Designing an antibody Fv against MSS4

The target is the guanine nucleotide exchange factor MSS4: MEPAEQPSELVSAEGRNRKAVLCQRCGSRVLQPGTALFSRRQLFLPSMRKKPALSDGSNPDGDLLQEHWLVEDMFIFENVGFTKDVGNIKFLVCADCEIGPIGWHCLDDKNSFYVALERVSHE

The starting Fv, numbered sequentially along its heavy (H:) and light (L:) chains, is: VH: EVKLHQSGAELVNPGASVKISCKAPGYTFTAGLIEWVKQRPGHGLEWIGEIDPLEDKTNYNEKFKDKATFTADTSSNTAYMQLSSLTSDDSAVYYCAKLGFHYWGQGTTVTVSS VL: DIELTQSPSSMYASLGERVTITCKASQDIGKKLNWFQQKPGKSPKTLIYHANILKDGVPSRFSGSGSGQDYSLIISSLEFEDMGIYYCLQYYSSVWTFGGGTKLELK

Here is the predicted structure of the unmutated complex.
């Protein structure tokens, strides 16, 4: 049996964030230490900067991201906003500087909010 | 740091209406609910309701559904609460708040004259 | 509506004293409770959210505890700047309600 391969400096033995989670651009607090669970799940997040629209508009830029901080309640965040709905998905952004998307929420799963480890900083 | 800026104090006659604004710098297309709260001396804090400014969806406390009306203007990053048919019971400080009450406006005092 | 009963409604305390303010809900609210501080002439500020999470920038002398129906705000060593009114808020139900407030005054 292999233990979960987690970034050990960032994830506690209980599977929670060891460090505060911050916006990469402005440093605003997103999550306090110990408030989220590490979750490995493949989620598509659009690119953090806008690209010019293609003529047919069919291929949005983004990343398939594997590692996320999971919380069950929007009130656990300090400085997170939502985008307009895209189908059944809301993307998360920094509420202070609006950089994003940093996270992902499915409207059909009301108690699951994901913030991508690659889209935030840790201190 | 997010800072909510509310319109200035209002002195109004009974039966009139008043419209309070709440501006959020940097608040554009990102969704976040705006909460409205009433504070009267001796009555503490009361939740009036909320608006989703991107979806233009409102949720009112039943106590205030015939008193308050919320709107939002995303082009100016400003939310509004209109209070109608004012009585002395409406004299209070009114706050806007955002992001689960992590950010509060400075308050707007409404005084309904006799 | 879910009623929140705060106790005491007012109190006097000395600098350095440990202060406890309670908030009792009329039903189990699953830790969906926030604490606010309001200083005279100012807007409320969040101190604690989700019953026990300290907001960034709030002094570590503040803490929250509780579950089910019974919640407490604790100031481990009272400071001059802690004077004001303290409110709890539940967000468990679709109609959010505040406690009646606790006025904290320095002796």
């Amino acid at each position: 049996m292999e233990p979960a391969e987690q970034p050990s400096e960032l994830v506690s033995a209980e599977g929670r964030n060891r460090k505060a989670v911050l916006c990469q651009r402005c440093g605003s607090r997103v999550l306090q230490p110990g408030t989220a669970l590490f979750s490995r799940r493949q989620l598509f997040l659009p690119s953090m900067r806008k690209k010019p629209a293609l003529s047919d508009g069919s291929n949005p830029d983004g990343d398939l991201l594997q590692e996320h901080w999971l919380v069950e309640d929007m009130f656990i965040f300090e400085n997170v906003g939502f985008t307009k709905d895209v189908g059944n998905i809301k993307f998360l952004v920094c509420a202070d500087c609006e950089i994003g998307p940093i996270g992902w929420h499915c409207l059909d799963d009301k108690n699951s909010f994901y913030v991508a480890l690659e889209r935030v900083s840790h201190e | 740091e997010v800072k909510l800026h509310q319109s200035g104090a209002e002195l109004v006659n009974p039966g009139a209406s008043v419209k309070i604004s709440c501006k959020a710098p940097g608040y554009t297309f990102t969704a976040g609910l705006i909460e409205w709260v009433k504070q009267r001396p001796g009555h503490g804090l009361e939740w009036i309701g909320e608006i989703d400014p991107l979806e233009d969806k409102t949720n009112y406390n039943e106590k205030f559904k015939d008193k308050a009306t919320f709107t939002a203007d995303t082009s100016s990053n400003t939310a509004y609460m209109q209070l109608s048919s004012l009585t002395s019971d409406d004299s209070a400080v009114y706050y806007c708040a955002k992001l689960g009450f992590h950010y509060w406006g400075q308050g707007t005092t409404v005084t309904v004259s006799s | 509506d879910i009623e929140l009963t705060q106790s005491p409604s007012s109190m006097y305390a000395s600098l350095g004293e440990r202060v406890t303010i309670t908030c009792k809900a009329s039903q189990d609210i699953g830790k969906k409770l926030n604490w606010f501080q309001q200083k005279p002439g100012k807007s409320p500020k969040t101190l604690i959210y989700h019953a026990n999470i300290l907001k960034d920038g709030v002094p570590s002398r503040f803490s929250g505890s509780g579950s089910g129906q019974d919640y407490s705000l604790i100031i481990s060593s009272l400071e001059f700047e802690d004077m004001g009114i303290y409110y709890c808020l539940q967000y468990y139900s679709s109609v959010w309600t505040f406690g009646g407030g606790t006025k904290l005054e320095l002796k």

All structures here are models, so every effect on binding is a prediction rather than a measurement.

1. H:Asp52→Ser with L:Trp96→Tyr vs. the running best, initially the starting Fv: stronger predicted binding. H:Asp52 only grazes the target's Lys90 (target residues carry no prefix), and serine makes no steady contact, but nearby H:Glu55 gains a salt bridge to that lysine. L:Tyr96 loses most of the tryptophan's packing on Phe75, which H:Phe101 now packs against. Removing an acid may free Lys90 for a better partner, though neither change is tested alone. Both carry forward.

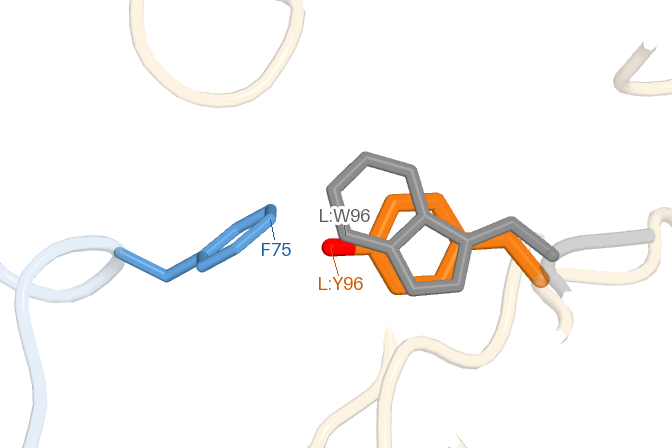
L:Trp96→Tyr beside Phe75, with the old side chain gray, the new one orange and target residues blue. The close-ups each come from a single predicted structure, whose polar contacts are dashed; the text follows the consensus of the predictions, so the two can differ.

2. If you make L:Tyr49→Trp, predicted binding drops sharply. This framework tyrosine lies against Ile76 and Glu78 and hydrogen-bonds to the latter. The mutant cannot be placed reliably on the target, so its contacts are unknown. Tryptophan is bulkier and lacks the hydroxyl, and either difference could matter. The tyrosine stays.

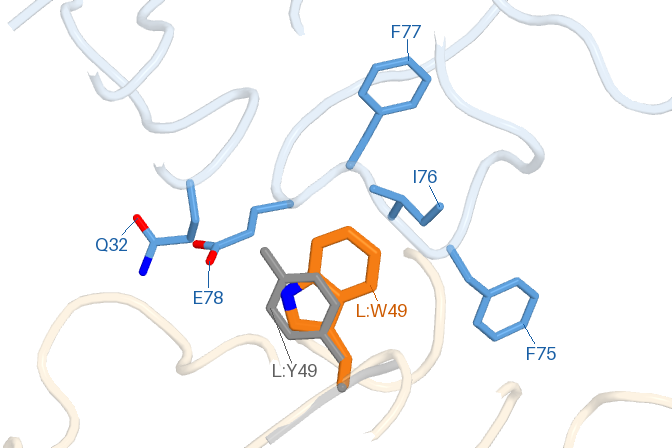
L:Tyr49→Trp, overlaid on the earlier pose, near Ile76 and Glu78.

3. The H:His102→Phe, L:Tyr49→Phe mutant will presumably bind far more weakly than the running best. Both original residues rest on Glu78, and the mutant has no dependable pose. Phenylalanine keeps a ring at each site but cannot hydrogen-bond through it, which plausibly suits this acidic surface poorly. The blame cannot be divided, and both changes are dropped.

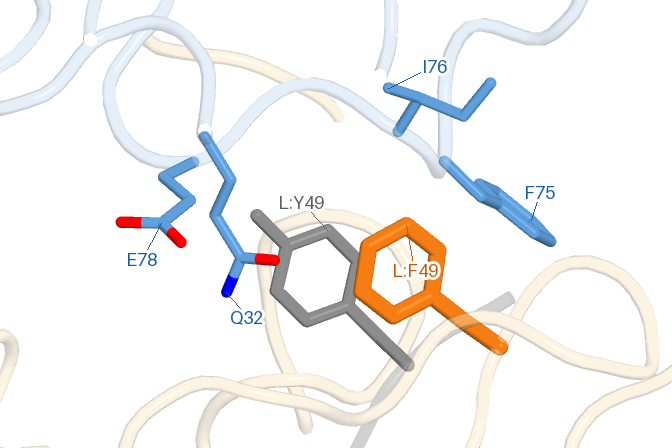
L:Tyr49→Phe near Gln32, Phe75, Ile76 and Glu78.

4. Judged against the running best, the H:Gly32→Thr mutant's predicted hold is firmer. In CDR-H1, glycine just brushes Phe82, while threonine reaches lightly toward Gly81 and Ala95 as well. H:His102 gains a hydrogen bond to the Phe75 backbone, and H:Tyr103 loses one to Asn79. The small branched side chain may fill a gap or steady the loop. It is kept.

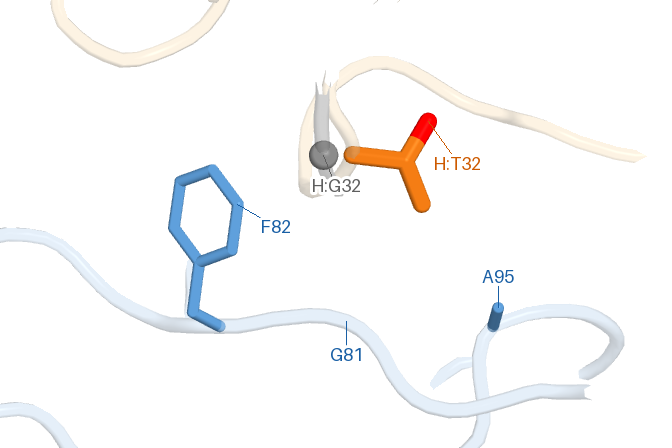
H:Gly32→Thr among Gly81, Phe82 and Ala95.

5. H:Leu54→Ile with L:Tyr96→Gly vs. the running best: about equivalent in predicted binding. Isoleucine keeps the packing on Phe82 and Thr83 but loses Lys84. L:Gly96 and H:Phe101 both lose touch with Phe75, while L:Ile53 gains packing on Ile76 and L:Tyr91 a hydrogen bond to Asp73. These shifts may offset one another, and neither change is kept.

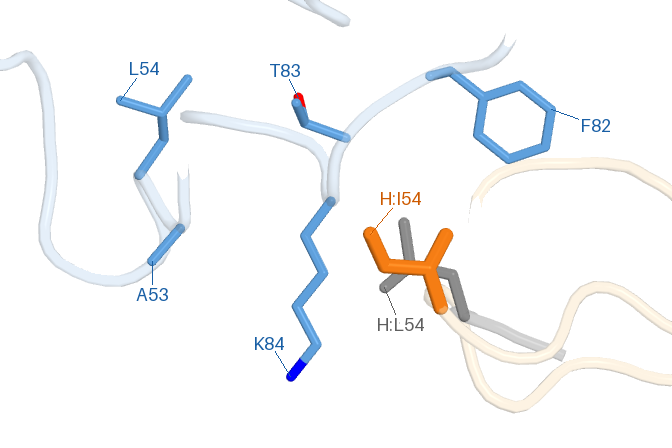
H:Leu54→Ile beside Phe82, Thr83 and Lys84.

6. If you make L:Lys32→Arg and L:Leu33→Phe, predicted binding goes up. The CDR-L1 lysine forms a salt bridge with Asp73. Arginine instead packs on Asp73, pairs with Glu72, and hydrogen-bonds to the Glu72 backbone and to Asn111. Its broad guanidinium group suits such a cluster of acceptors. L:His50 also gains a hydrogen bond to Asp73, and H:Thr28 a backbone bond to Asp96, though a few contacts elsewhere fade. Neither residue at L:33 makes steady target contact, so arginine is the likelier cause, but an indirect contribution from phenylalanine remains possible. Both carry forward.

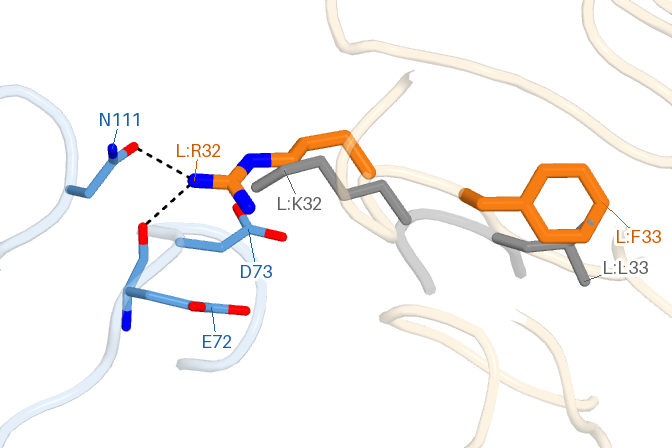
L:Lys32→Arg and L:Leu33→Phe, with Glu72, Asp73 and Asn111.

7. The H:Gly100→Tyr, L:Ile53→Leu mutant is expected to bind much more weakly than the running best. Leucine packs on Thr35 and Ile76 just as isoleucine does. Tyrosine packs on Met74 and Phe75, where glycine hardly reaches Phe75. However, L:Arg32 and L:His50 lose their packing on Asp73, and H:Thr28 loses its backbone bond to Asp96. Added bulk in CDR-H3 may push these anchors out of place, although the leucine cannot be cleared. Both changes are dropped.

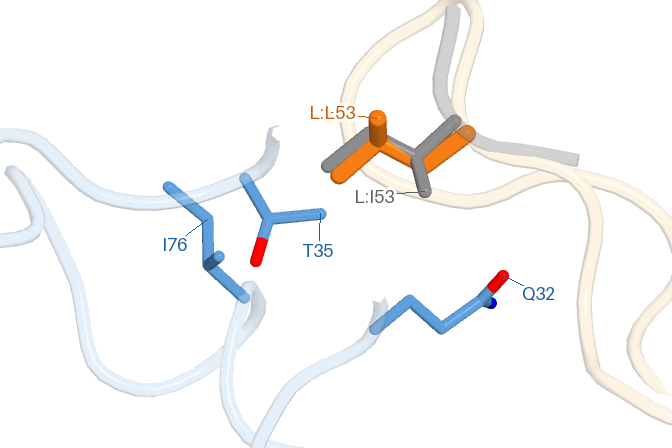
L:Ile53→Leu near Gln32, Thr35 and Ile76.

8. Judged against the running best, the H:Leu54→Ile mutant's modeled hold is neither firmer nor looser. On its own, this CDR-H2 change again retains Phe82 and Thr83 and gives up Lys84, while H:Leu33 picks up Phe75. Either aliphatic shape seems to serve, and leucine stays.

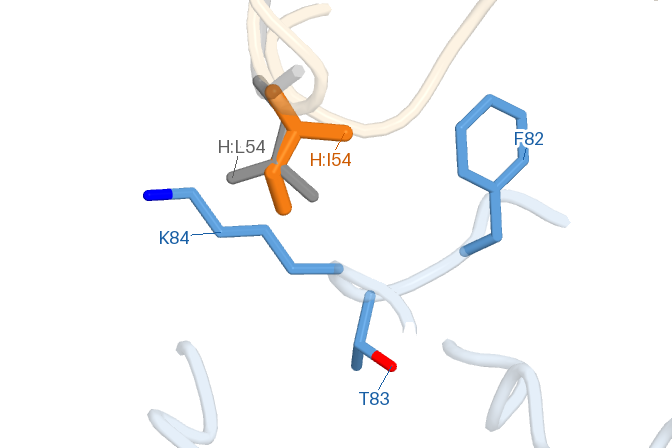
H:Leu54→Ile against Phe82, Thr83 and Lys84.

9. H:Tyr27→Arg vs. the running best: roughly equivalent, by prediction. Arginine preserves the tyrosine's packing on Asp96 and adds a salt bridge to it. The contacts do not explain why this brings no gain, though the cost of stripping water from charges often cancels their attraction. The change is not kept.

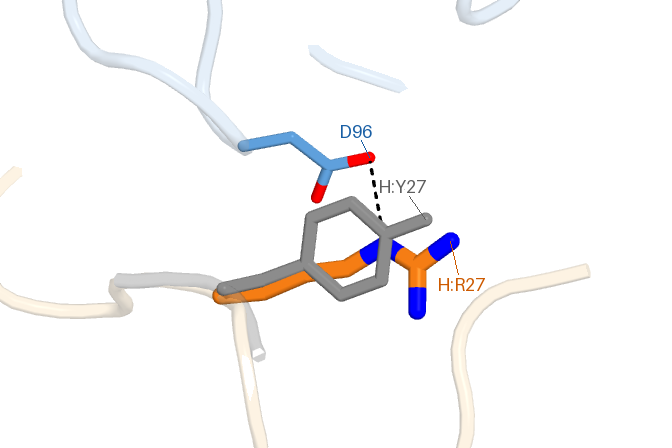
H:Tyr27→Arg beside Asp96.

10. If you make H:Leu99→Phe and L:Tyr91→Lys, predicted binding falls steeply. H:Leu99 packs on Asn79 and Ala95, while L:Tyr91 packs on Asp73 and Phe75 and hydrogen-bonds to Asp73. No trustworthy pose emerges for the mutant. Phenylalanine may crowd the leucine's site, and lysine, though opposite in charge to Asp73, offers Phe75 no ring. Either could be responsible, and both are discarded.

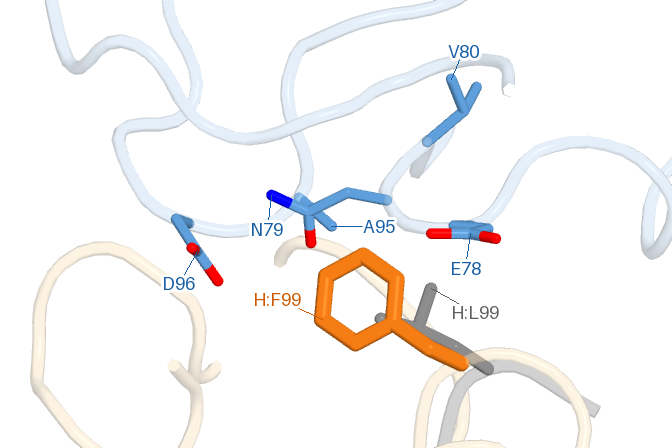
H:Leu99→Phe, overlaid on the earlier pose, near Asn79, Ala95 and Asp96.

11. The L:Tyr96→Ser mutant will presumably bind on par with the running best. The tyrosine's slight touch on Phe75 disappears, H:Leu33 packs there, and some heavy-chain contacts with Asn79, Lys84 and Glu98 lapse. Together with the glycine in mutant 5, this suggests that L:96 contributes little directly. Tyrosine stays.

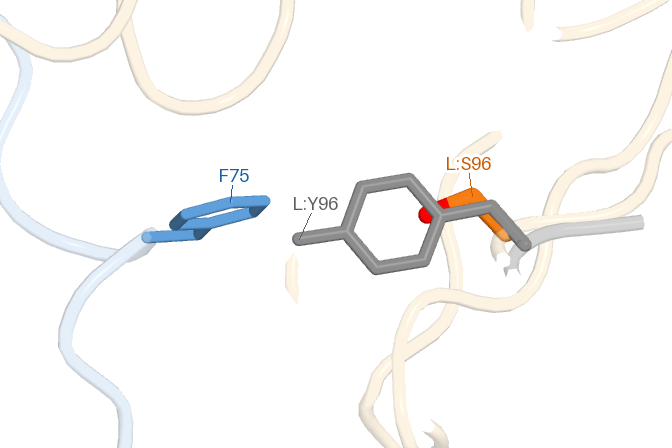
L:Tyr96→Ser near Phe75.

12. Judged against the running best, the predicted hold of the H:Leu54→Gln, H:Gly100→Leu mutant is looser. Polar glutamine keeps Thr83 and Lys84 but leaves Phe82. H:Leu100 packs on Phe75, and despite some new contacts elsewhere, L:Arg32 loses its packing on Asp73, as in mutant 7. That repetition hints that bulk at H:100 disturbs the acidic patch, but the glutamine may also cost something. Neither is kept.

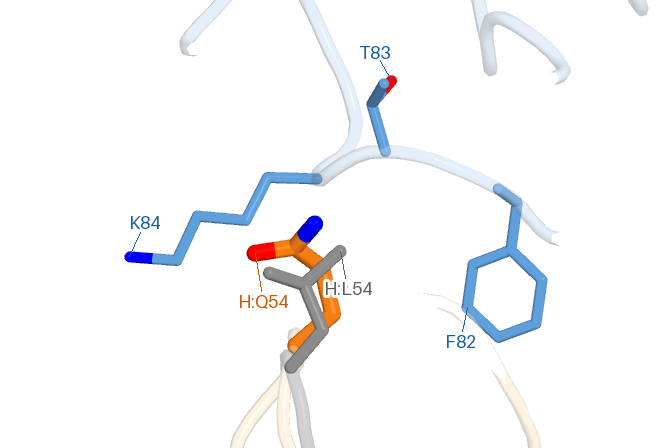
H:Leu54→Gln beside Phe82, Thr83 and Lys84.

13. L:Gly30→Asp vs. the running best: essentially equivalent in predicted binding. Glycine only skims Glu72, and aspartate makes no steady contact. It probably sits too far out for its charge to matter, and glycine stays.

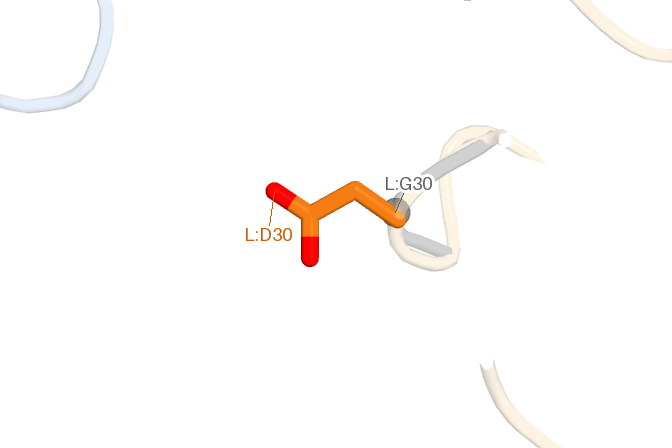
L:Gly30→Asp, with no target residue close enough to draw.

14. If you make H:Leu33→Met and H:Leu54→Ile, predicted binding stays about put. Both leucines pack on Phe82, and neither replacement does. Methionine has no steady partner, while isoleucine keeps Lys84 and trades Phe82 and Thr83 for the target's Ala53 and Leu54. That new hydrophobic packing may compensate. Neither change is kept.

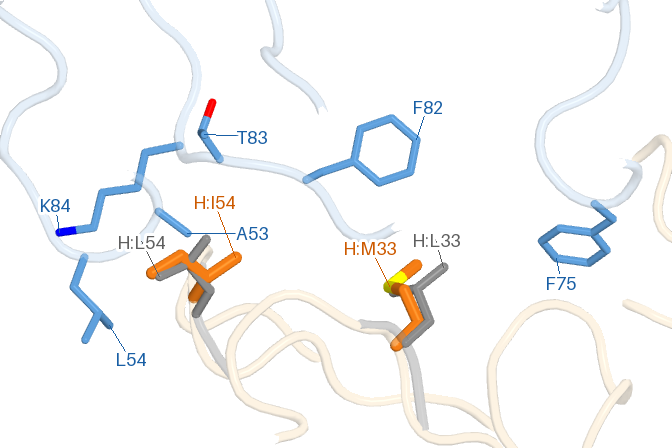
H:Leu33→Met and H:Leu54→Ile, with the target's Ala53, Leu54, Phe82 and Lys84.

The best design overall is mutant 6, which combines H:Gly32→Thr, H:Asp52→Ser, L:Lys32→Arg, L:Leu33→Phe and L:Trp96→Tyr. Its interface is modeled with confidence, and it is predicted to bind far better than the start: VH: EVKLHQSGAELVNPGASVKISCKAPGYTFTATLIEWVKQRPGHGLEWIGEISPLEDKTNYNEKFKDKATFTADTSSNTAYMQLSSLTSDDSAVYYCAKLGFHYWGQGTTVTVSS VL: DIELTQSPSSMYASLGERVTITCKASQDIGKRFNWFQQKPGKSPKTLIYHANILKDGVPSRFSGSGSGQDYSLIISSLEFEDMGIYYCLQYYSSVYTFGGGTKLELK

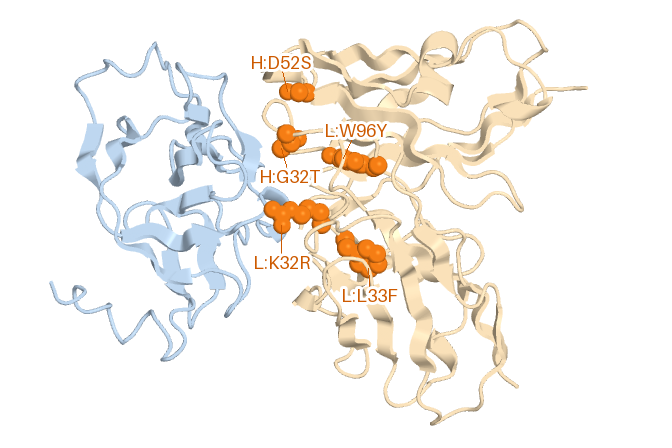
The final complex, with the target pale blue, the binder pale orange and side chains that differ from the start as orange spheres.

For MSS4, the predictions favor hydrogen-bond donors facing the acids and snug packing on the hydrophobic residues between them. At Glu72 and Asp73, that means arginine at L:32, supported by L:His50 and L:Tyr91, whose ring also covers Phe75. Around Ile76 and Glu78, they favor keeping L:Tyr49 and H:His102. On the heavy-chain side, they favor a small threonine at H:32 and leucine at H:99 against Ala95, leucine or isoleucine at H:54 near Phe82, and the H:Thr28 backbone bond to Asp96. Salt bridges from H:Glu55 to Lys90 and from L:Asp56 to Arg29 complete the modeled interface.

The changes tried at H:27 and L:30, and shrinking L:Tyr96, make little predicted difference. The clearest thing to avoid is tryptophan at L:49. Paired changes also argue, less certainly, against phenylalanine at L:49, H:99 or H:102, lysine at L:91, glutamine at H:54, leucine at L:53 and a large residue in place of H:Gly100. Extra packing on Phe75 appears to be a poor trade when it comes with looser contact at Asp73.